# Designing a minibinder against a bacterial anti-sigma factor antagonist

Target, a bacterial anti-sigma factor antagonist: MNIQVTPLDQDGNIIGLTFEGRLDAASREMAKAELHRQLATPATTLVIDMSGIPFVDSSGLSALVSGLRVAREQGKDIVLVHPNKQAQMIFDLTMMDRVFSIYPSMEVALEHLHAS

Starting binder: RRWSDDELLIVALYNPKYGRWYAWLLASGGRPIPFPPQSAETREEIERIIREALGDELDAIEFFEDPEAYIRFVLQ

Predicted starting complex, target first:
Amino acid sequence: MNIQVTPLDQDGNIIGLTFEGRLDAASREMAKAELHRQLATPATTLVIDMSGIPFVDSSGLSALVSGLRVAREQGKDIVLVHPNKQAQMIFDLTMMDRVFSIYPSMEVALEHLHAS
Amino acid sequence: RRWSDDELLIVALYNPKYGRWYAWLLASGGRPIPFPPQSAETREEIERIIREALGDELDAIEFFEDPEAYIRFVLQ
Repeated sequence: MNIQVTPLDQDGNIIGLTFEGRLDAASREMAKAELHRQLATPATTLVIDMSGIPFVDSSGLSALVSGLRVAREQGKDIVLVHPNKQAQMIFDLTMMDRVFSIYPSMEVALEHLHAS
Repeated sequence: RRWSDDELLIVALYNPKYGRWYAWLLASGGRPIPFPPQSAETREEIERIIREALGDELDAIEFFEDPEAYIRFVLQ
């Protein structure tokens, strides 16, 4: 699992996190730690680009949920971008698609964040 | 109640879209525990599956039929 961090606005309020590799039991703690690290910055919204994630299991899902829980406690948010079909099925079965804002692309996500 | 990342905790949710119970691992205490999502027709059956997979190390299973209660629990 590799995670690349990219500012998505000039003020550092919106941070992009590009995940590459499996989001599973082996990567869960690394993913959770990186989300928590970014939530300790001034950023108010984390945008997770999932296009490089070929597989998500329930341990990987728990890392995302842990991050969102911490974000909401601080009045912040985490949004998801470009999950594959397998990841979308996991969100559907677990109703986590009601919990996360999930967008088909980075462009769509940014449009919604600026419209808010 | 609030849950902790230090727990080994399963949530089980009745998903009316599919008419089945689905269970997944919400917290694993920092342990690399693979738990594929599980499903069953009844609450009793899904509980049996979970306990057979995880045994005595399991701290709790939280069951939900109400999506709003489920979501509130997961995020608190």

All structures and binding effects here, however plausible, were computed rather than measured.

## The central strands and neighboring loops

Changing binder aspartate 5 to glutamate and tryptophan 24 to methionine likely left complex formation about the same. The longer Glu5 added a salt bridge to target Arg28, while Met24 kept target Leu61 and Thr94 but gave up Ser62, Val65 and Met96. Gain and loss may have canceled, and the starting design stayed.

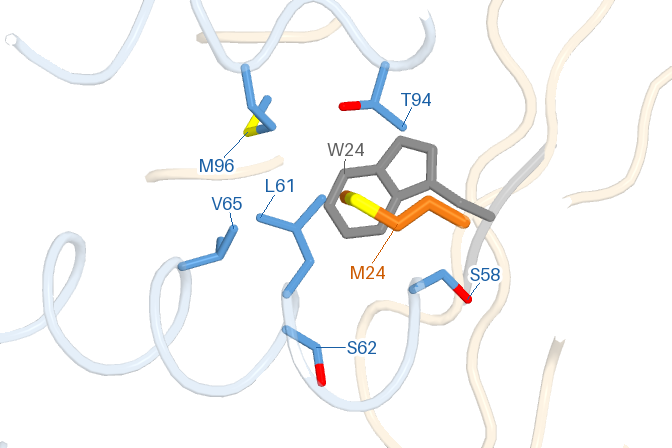
Tryptophan 24 to methionine, with the old side chain gray, the new one orange, and target residues including Leu61, Val65 and Thr94 blue. Here and below, any dashes link polar atoms that lie close in one sampled model; the text goes by what most predictions agree on, which may be fewer bonds.

With leucine 13 to phenylalanine and glycine 30 to asparagine in place, the binder roughly matched the starting design in the prediction. Phe13 touched target Thr94 as well as Met95, and Asn30 settled against target Glu29. Binder Asn15 and Pro16 lost contacts nearby, perhaps offsetting this, and neither substitution was kept.

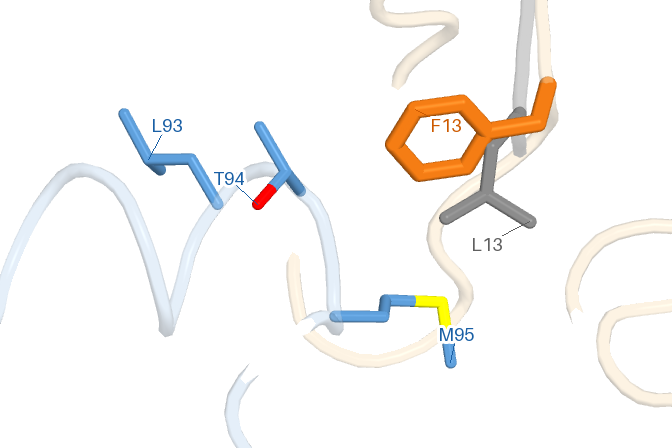
Leucine 13 to phenylalanine beside target Leu93, Thr94 and Met95.

Arginine 2 to asparagine, leucine 26 to asparagine and tyrosine 70 to isoleucine were together predicted to be very unfavorable for binding. Binder Tyr70 had hydrogen-bonded to the backbone of target Thr94 and lain against Thr94 and Met96, whereas the shorter isoleucine hardly reached that surface. The other two positions had made little contact, so losing Tyr70 was the likeliest cause.

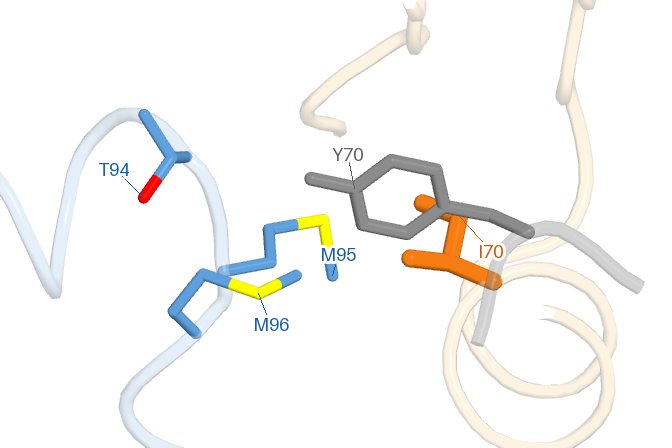
Tyrosine 70 to isoleucine near target Thr94, Met95 and Met96.

For tyrosine 18 to lysine with leucine 25 to isoleucine, the computed verdict was worse. Binder Tyr18 had hydrogen-bonded to target Asp92 and covered Leu93, but lysine found no lasting partner despite its complementary charge. Binder Asn15 also let go, and Ile25 traded a backbone hydrogen bond to target Ser58 for packing.

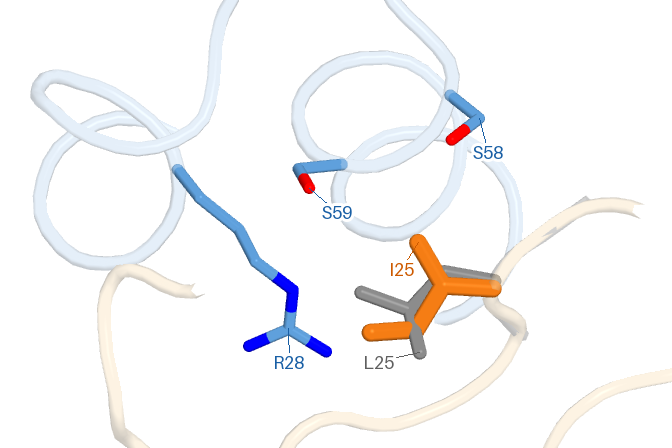
Leucine 25 to isoleucine with target Arg28, Ser58 and Ser59.

There was reason to expect that leucine 13 to tyrosine with proline 37 to valine made binding stronger. Tyr13 lay against target Thr94 and Met95, as phenylalanine had, but also hydrogen-bonded to the backbone of target Leu93. Val37 only grazed target Ser58, where proline had rested, so the new hydroxyl seemed the better explanation, though it was not tested alone. Both substitutions were carried forward in the best design so far.

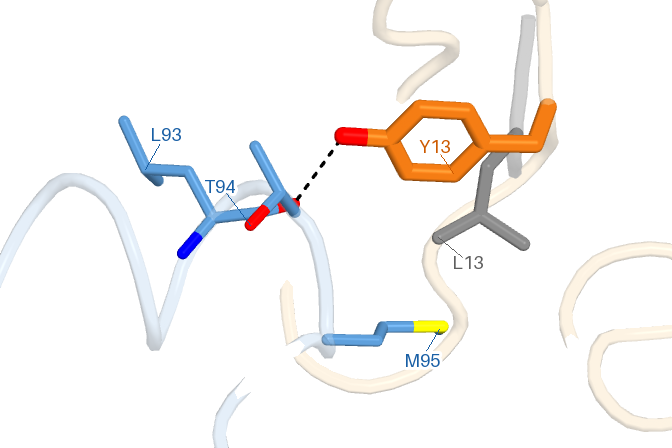
Leucine 13 to tyrosine beside target Leu93, Thr94 and Met95.

## Around target Ser58 and Ser59

Tyrosine 18 to glutamate with phenylalanine 35 to tryptophan was expected to lower affinity sharply. Trp35 preserved the backbone hydrogen bond to target Ser58, but Glu18 lost the hold on target Asp92 and Leu93. Replacing an aromatic hydrogen-bond donor with an acid, next to another acid, plausibly did much of the damage.

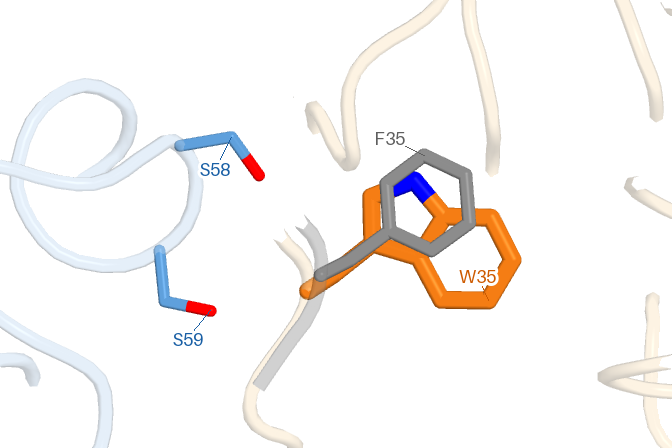
Phenylalanine 35 to tryptophan near target Ser58 and Ser59.

Leucine 25 to tryptophan with phenylalanine 35 to tyrosine likely disfavored complex formation in the model. Tyr35 kept its backbone bond to target Ser58, Trp25 lost its own, and binder Pro32 left target Ala25. The added bulk may have shifted this edge of the binder.

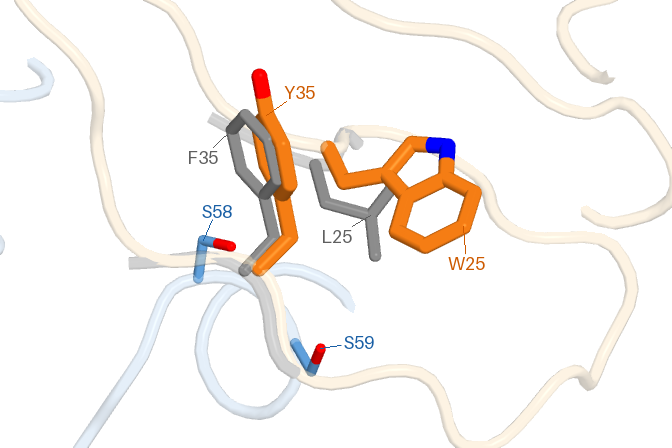
Leucine 25 to tryptophan and phenylalanine 35 to tyrosine with target Ser58 and Ser59.

With leucine 26 to phenylalanine, isoleucine 33 to valine and valine 74 to alanine, the binder was predicted to underperform the best design so far. Phe26 gained contact with target Val65, and Val33 retained the backbone bond to target Ser59. The small Ala74 scarcely reached target Met96, suggesting that the new packing did not repay the loss there.

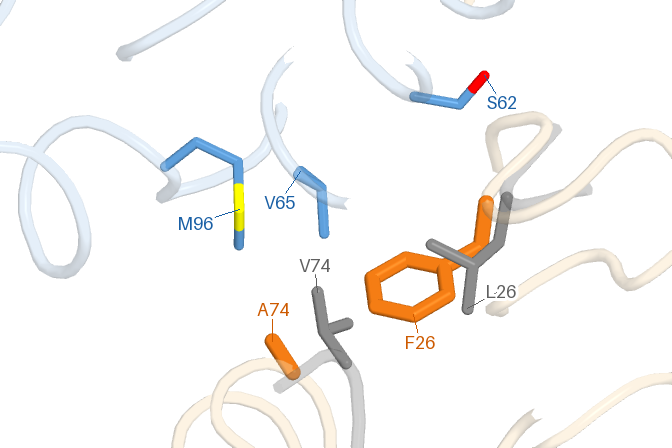
Valine 74 to alanine and leucine 26 to phenylalanine near target Ser62, Val65 and Met96.

Tyrosine 13 to isoleucine, phenylalanine 35 to histidine and valine 37 to glutamine were computed to be unfavorable as a set. Ile13 still touched target Met95 but, lacking ring and hydroxyl, lost Thr94 and the bond to Leu93, consistent with the inferred value of tyrosine. His35 kept its backbone bond to target Ser58, and Gln37 made only glancing contact.

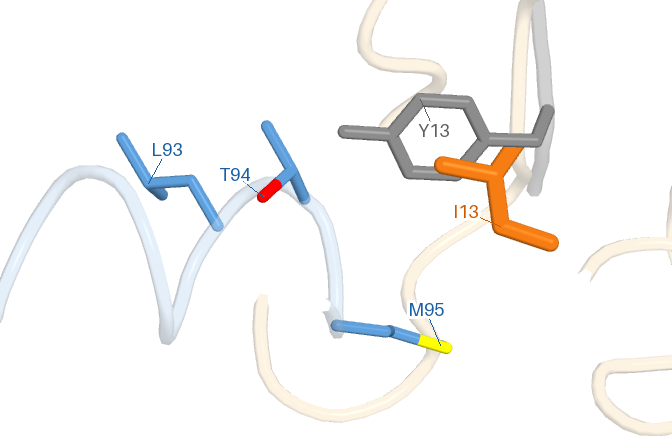
Tyrosine 13 to isoleucine beside target Leu93, Thr94 and Met95.

For leucine 25 to methionine, serine 28 to tyrosine and proline 32 to leucine, the prediction was no real difference. Met25 held the backbone bond to target Ser58, and Tyr28 spread over target Arg28 and Ser62 while hydrogen-bonding to Ser58 and Ser59. Possibly in compensation, Leu32 lost target Ala25, and binder Asp5 and Ile33 lost hydrogen bonds. The mutant was not kept.

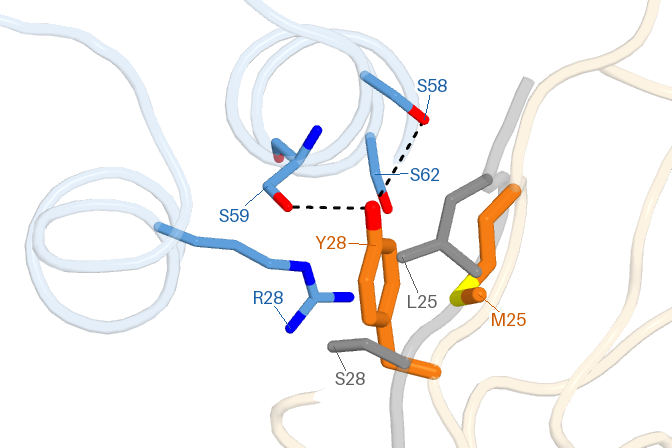
Serine 28 to tyrosine and leucine 25 to methionine with target Arg28, Ser58, Ser59 and Ser62.

## The target surface from Asp92 to Val99

There was reason to expect weaker binding from tyrosine 18 to histidine with phenylalanine 35 to asparagine. His18 still bonded to target Asp92 and touched Leu93, though the smaller ring no longer lay against Asp92. Asn35 kept its backbone bond to target Ser58 while binder Leu25 lost its own, hinting that Phe35 helped support the local structure.

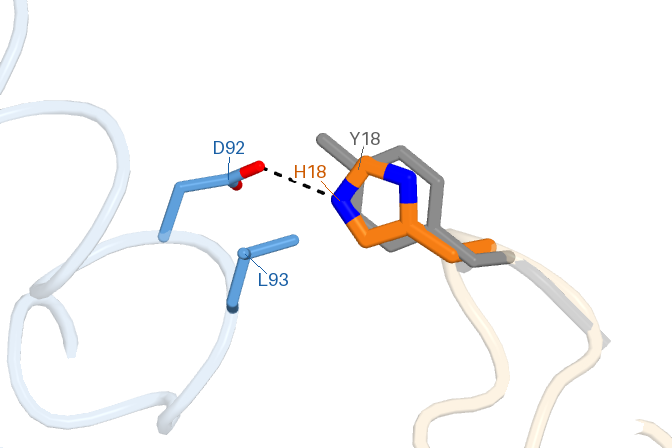
Tyrosine 18 to histidine beside target Asp92 and Leu93.

Proline 16 to lysine, tyrosine 22 to tryptophan and valine 37 to serine were expected to lower affinity greatly. Trp22 touched target Leu93 as tyrosine had, and neither Lys16 nor Ser37 engaged the target. Binder Asn15 and Leu25 lost contacts, but these modest changes did not explain so large a drop.

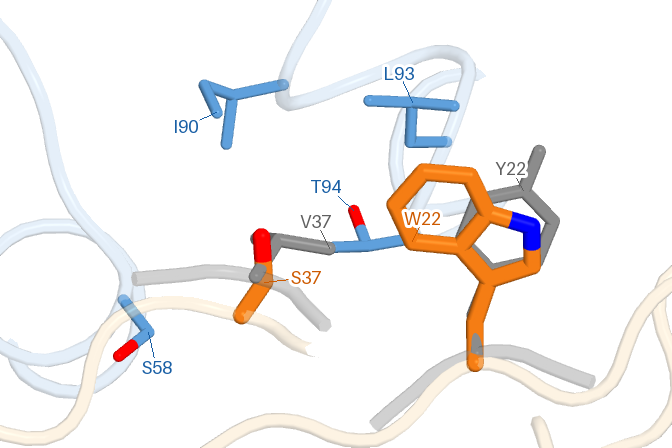
Tyrosine 22 to tryptophan and valine 37 to serine near target Ser58, Ile90, Leu93 and Thr94.

Asparagine 15 to tyrosine, leucine 25 to threonine and glutamine 76 to arginine likely left modelled complex formation about the same. Tyr15 hydrogen-bonded to target Asp92 and covered Leu93 and Met95, while binder Thr25 and Ile33 lost their backbone bonds to target Ser58 and Ser59, apparently an even trade. Arg76 still held target Arg69 through its backbone. None of these substitutions was retained.

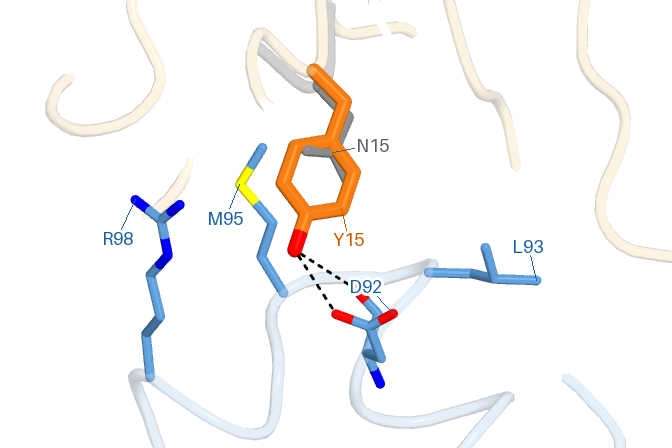
Asparagine 15 to tyrosine with target Asp92, Leu93, Met95 and Arg98.

With tyrosine 18 to glycine and isoleucine 71 to phenylalanine in place, the binder fell short of the best design so far in the prediction. Phe71 added target Met95 and Met96 to its existing partners Arg98 and Val99, although binder Pro67 lost target Met95. Glycine left nothing to engage target Asp92 and Leu93, which probably outweighed the extra packing.

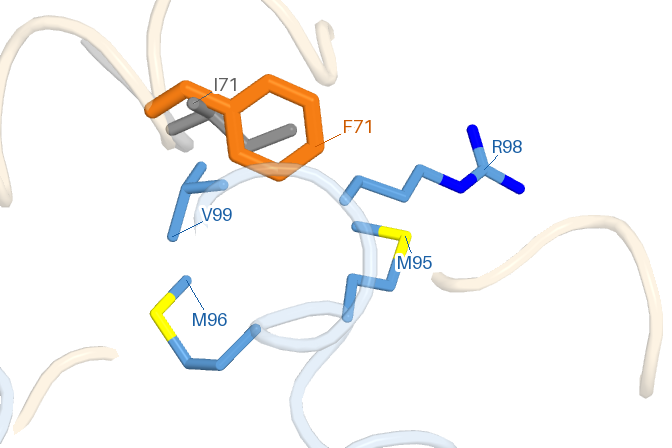
Isoleucine 71 to phenylalanine among target Met95, Met96, Arg98 and Val99.

Glycine 29 to methionine with valine 74 to aspartate was predicted to be strongly unfavorable. Position 29 stayed out of contact, while Asp74 left target Met96 and sat against Val65, a greasy neighbor that offered the carboxylate nothing in return for lost water. That mismatch may also explain why binder Trp3 and Gln76 released their backbone bonds to target Arg69.

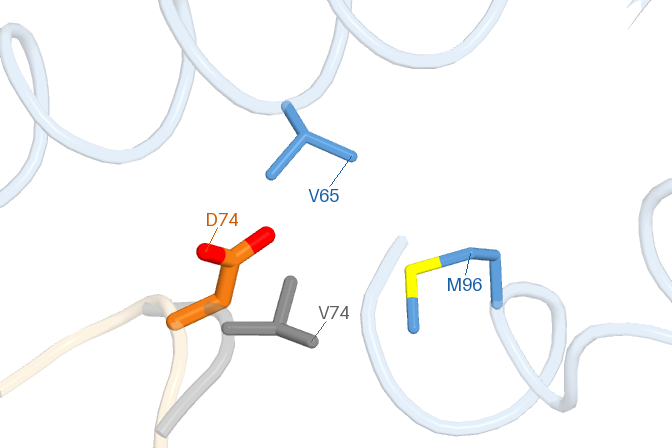
Valine 74 to aspartate near target Val65 and Met96.

## The charged rims at target Arg28 and Asp92

For arginine 2 to valine, serine 28 to aspartate and phenylalanine 35 to glycine, the computed call was worse. Val2 gave up a salt bridge to target Glu73, and Asp28 gained one to target Arg28 at the price of approaching target Glu29. Gly35 added backbone bonding to target Ser58 but may have made the loop too flexible. The contacts singled out no one cause.

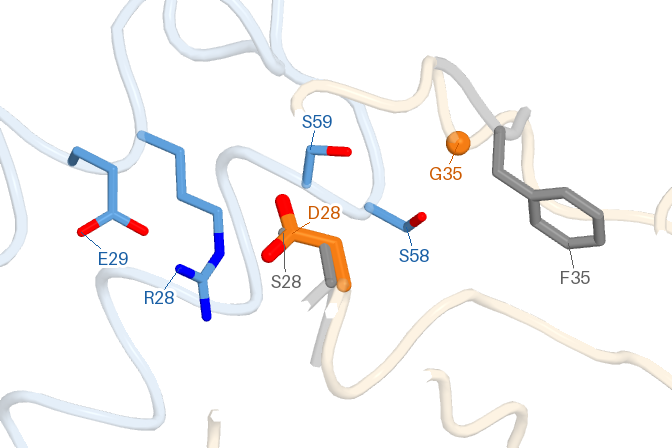
Phenylalanine 35 to glycine and serine 28 to aspartate with target Arg28, Glu29, Ser58 and Ser59.

There was reason to expect much weaker binding from tyrosine 18 to glutamate, leucine 26 to glutamine and proline 67 to glutamine. Gln26 remained peripheral, and Gln67 still touched target Met95. Glu18, however, put negative charge beside target Asp92, binder Lys17 lost its salt bridge to that residue, and binder Asn15 detached. Repulsion probably unsettled the whole loop.

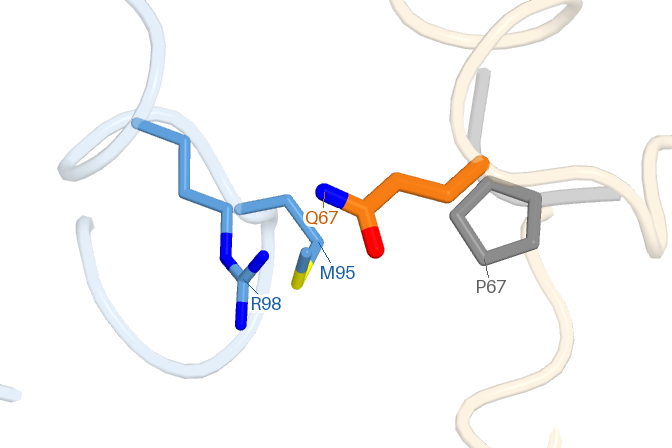
Proline 67 to glutamine beside target Met95 and Arg98.

Aspartate 5 to glutamate, tryptophan 24 to methionine and serine 28 to alanine were expected to raise affinity. Glu5 bridged target Arg28 and Lys32, Met24 again covered less than tryptophan, and Ala28 rested against target Arg28 where serine had hydrogen-bonded. Binder Phe35 also gained backbone bonds to target Ser58 and Ser59. The first two substitutions had been neutral as a pair, so alanine may have tipped the balance, but the background now also included Tyr13 and Val37. This mutant became the best design so far.

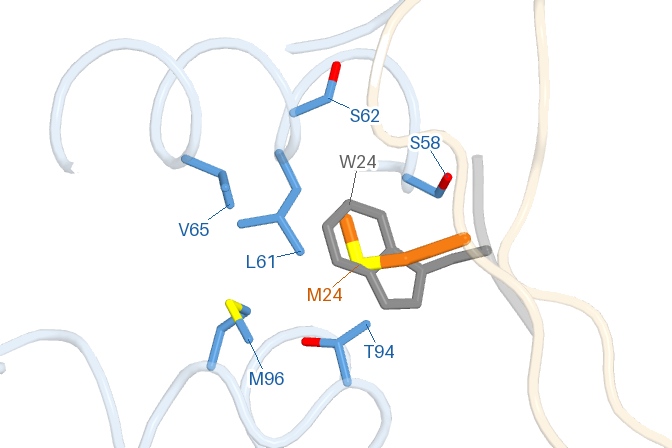
Tryptophan 24 to methionine with target Ser58, Leu61, Ser62, Val65, Thr94 and Met96.

Glutamate 5 to leucine, alanine 28 to isoleucine and proline 32 to alanine likely disfavored complex formation, by a wide computed margin. Ile28 still touched target Arg28, and Ala32 met target Ala25. Leu5 could form neither the salt bridges to target Arg28 and Lys32 nor the hydrogen bond to Ser66, the most plausible source of the loss.

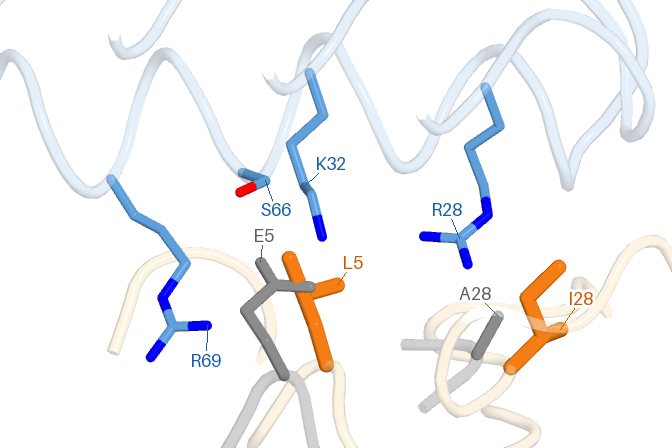
Glutamate 5 to leucine and alanine 28 to isoleucine near target Arg28, Lys32, Ser66 and Arg69.

## The interface as a whole

The best design overall combined aspartate 5 to glutamate, leucine 13 to tyrosine, tryptophan 24 to methionine, serine 28 to alanine and proline 37 to valine. It was predicted to bind far better than the start, with a confidently modelled interface.

Final binder: RRWSEDELLIVAYYNPKYGRWYAMLLAAGGRPIPFPVQSAETREEIERIIREALGDELDAIEFFEDPEAYIRFVLQ

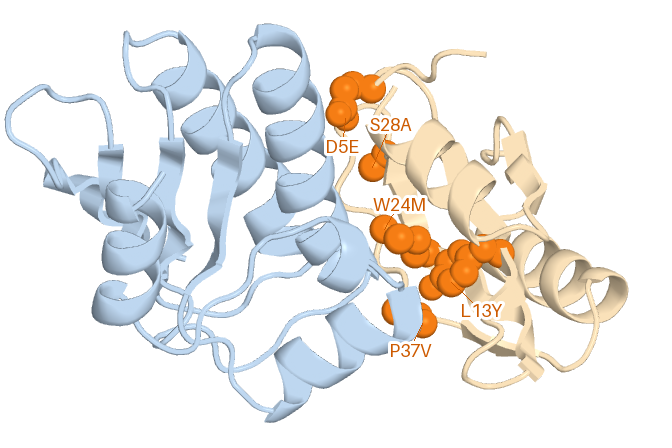
The final complex, with the target pale blue, the binder pale orange and side chains that differ from the start as orange spheres.

Along target Asp92 to Met96, the predictions favored side chains that both packed and hydrogen-bonded, namely tyrosines at binder positions 13, 18 and 70. Beside them, nonpolar binder Ile71, Val74 and Leu75 covered target Leu68, Met96 and Val99. At target Arg28 and Lys32, the favored arrangement was an acid at binder position 5, best as glutamate alongside Ala28 and Met24. Target Ser58 and Ser59 were held by the binder's backbone at positions 25, 33 and 35.

The predictions argued against an acid at binder position 18 or 74, a nonpolar residue at 5, and smaller side chains in place of those tyrosines or Val74. Every mutant lacking Phe35 also fared worse, although its backbone bond survived. Because substitutions always came in groups, these preferences remain inferences, but added contact often failed to help when an existing anchor was lost.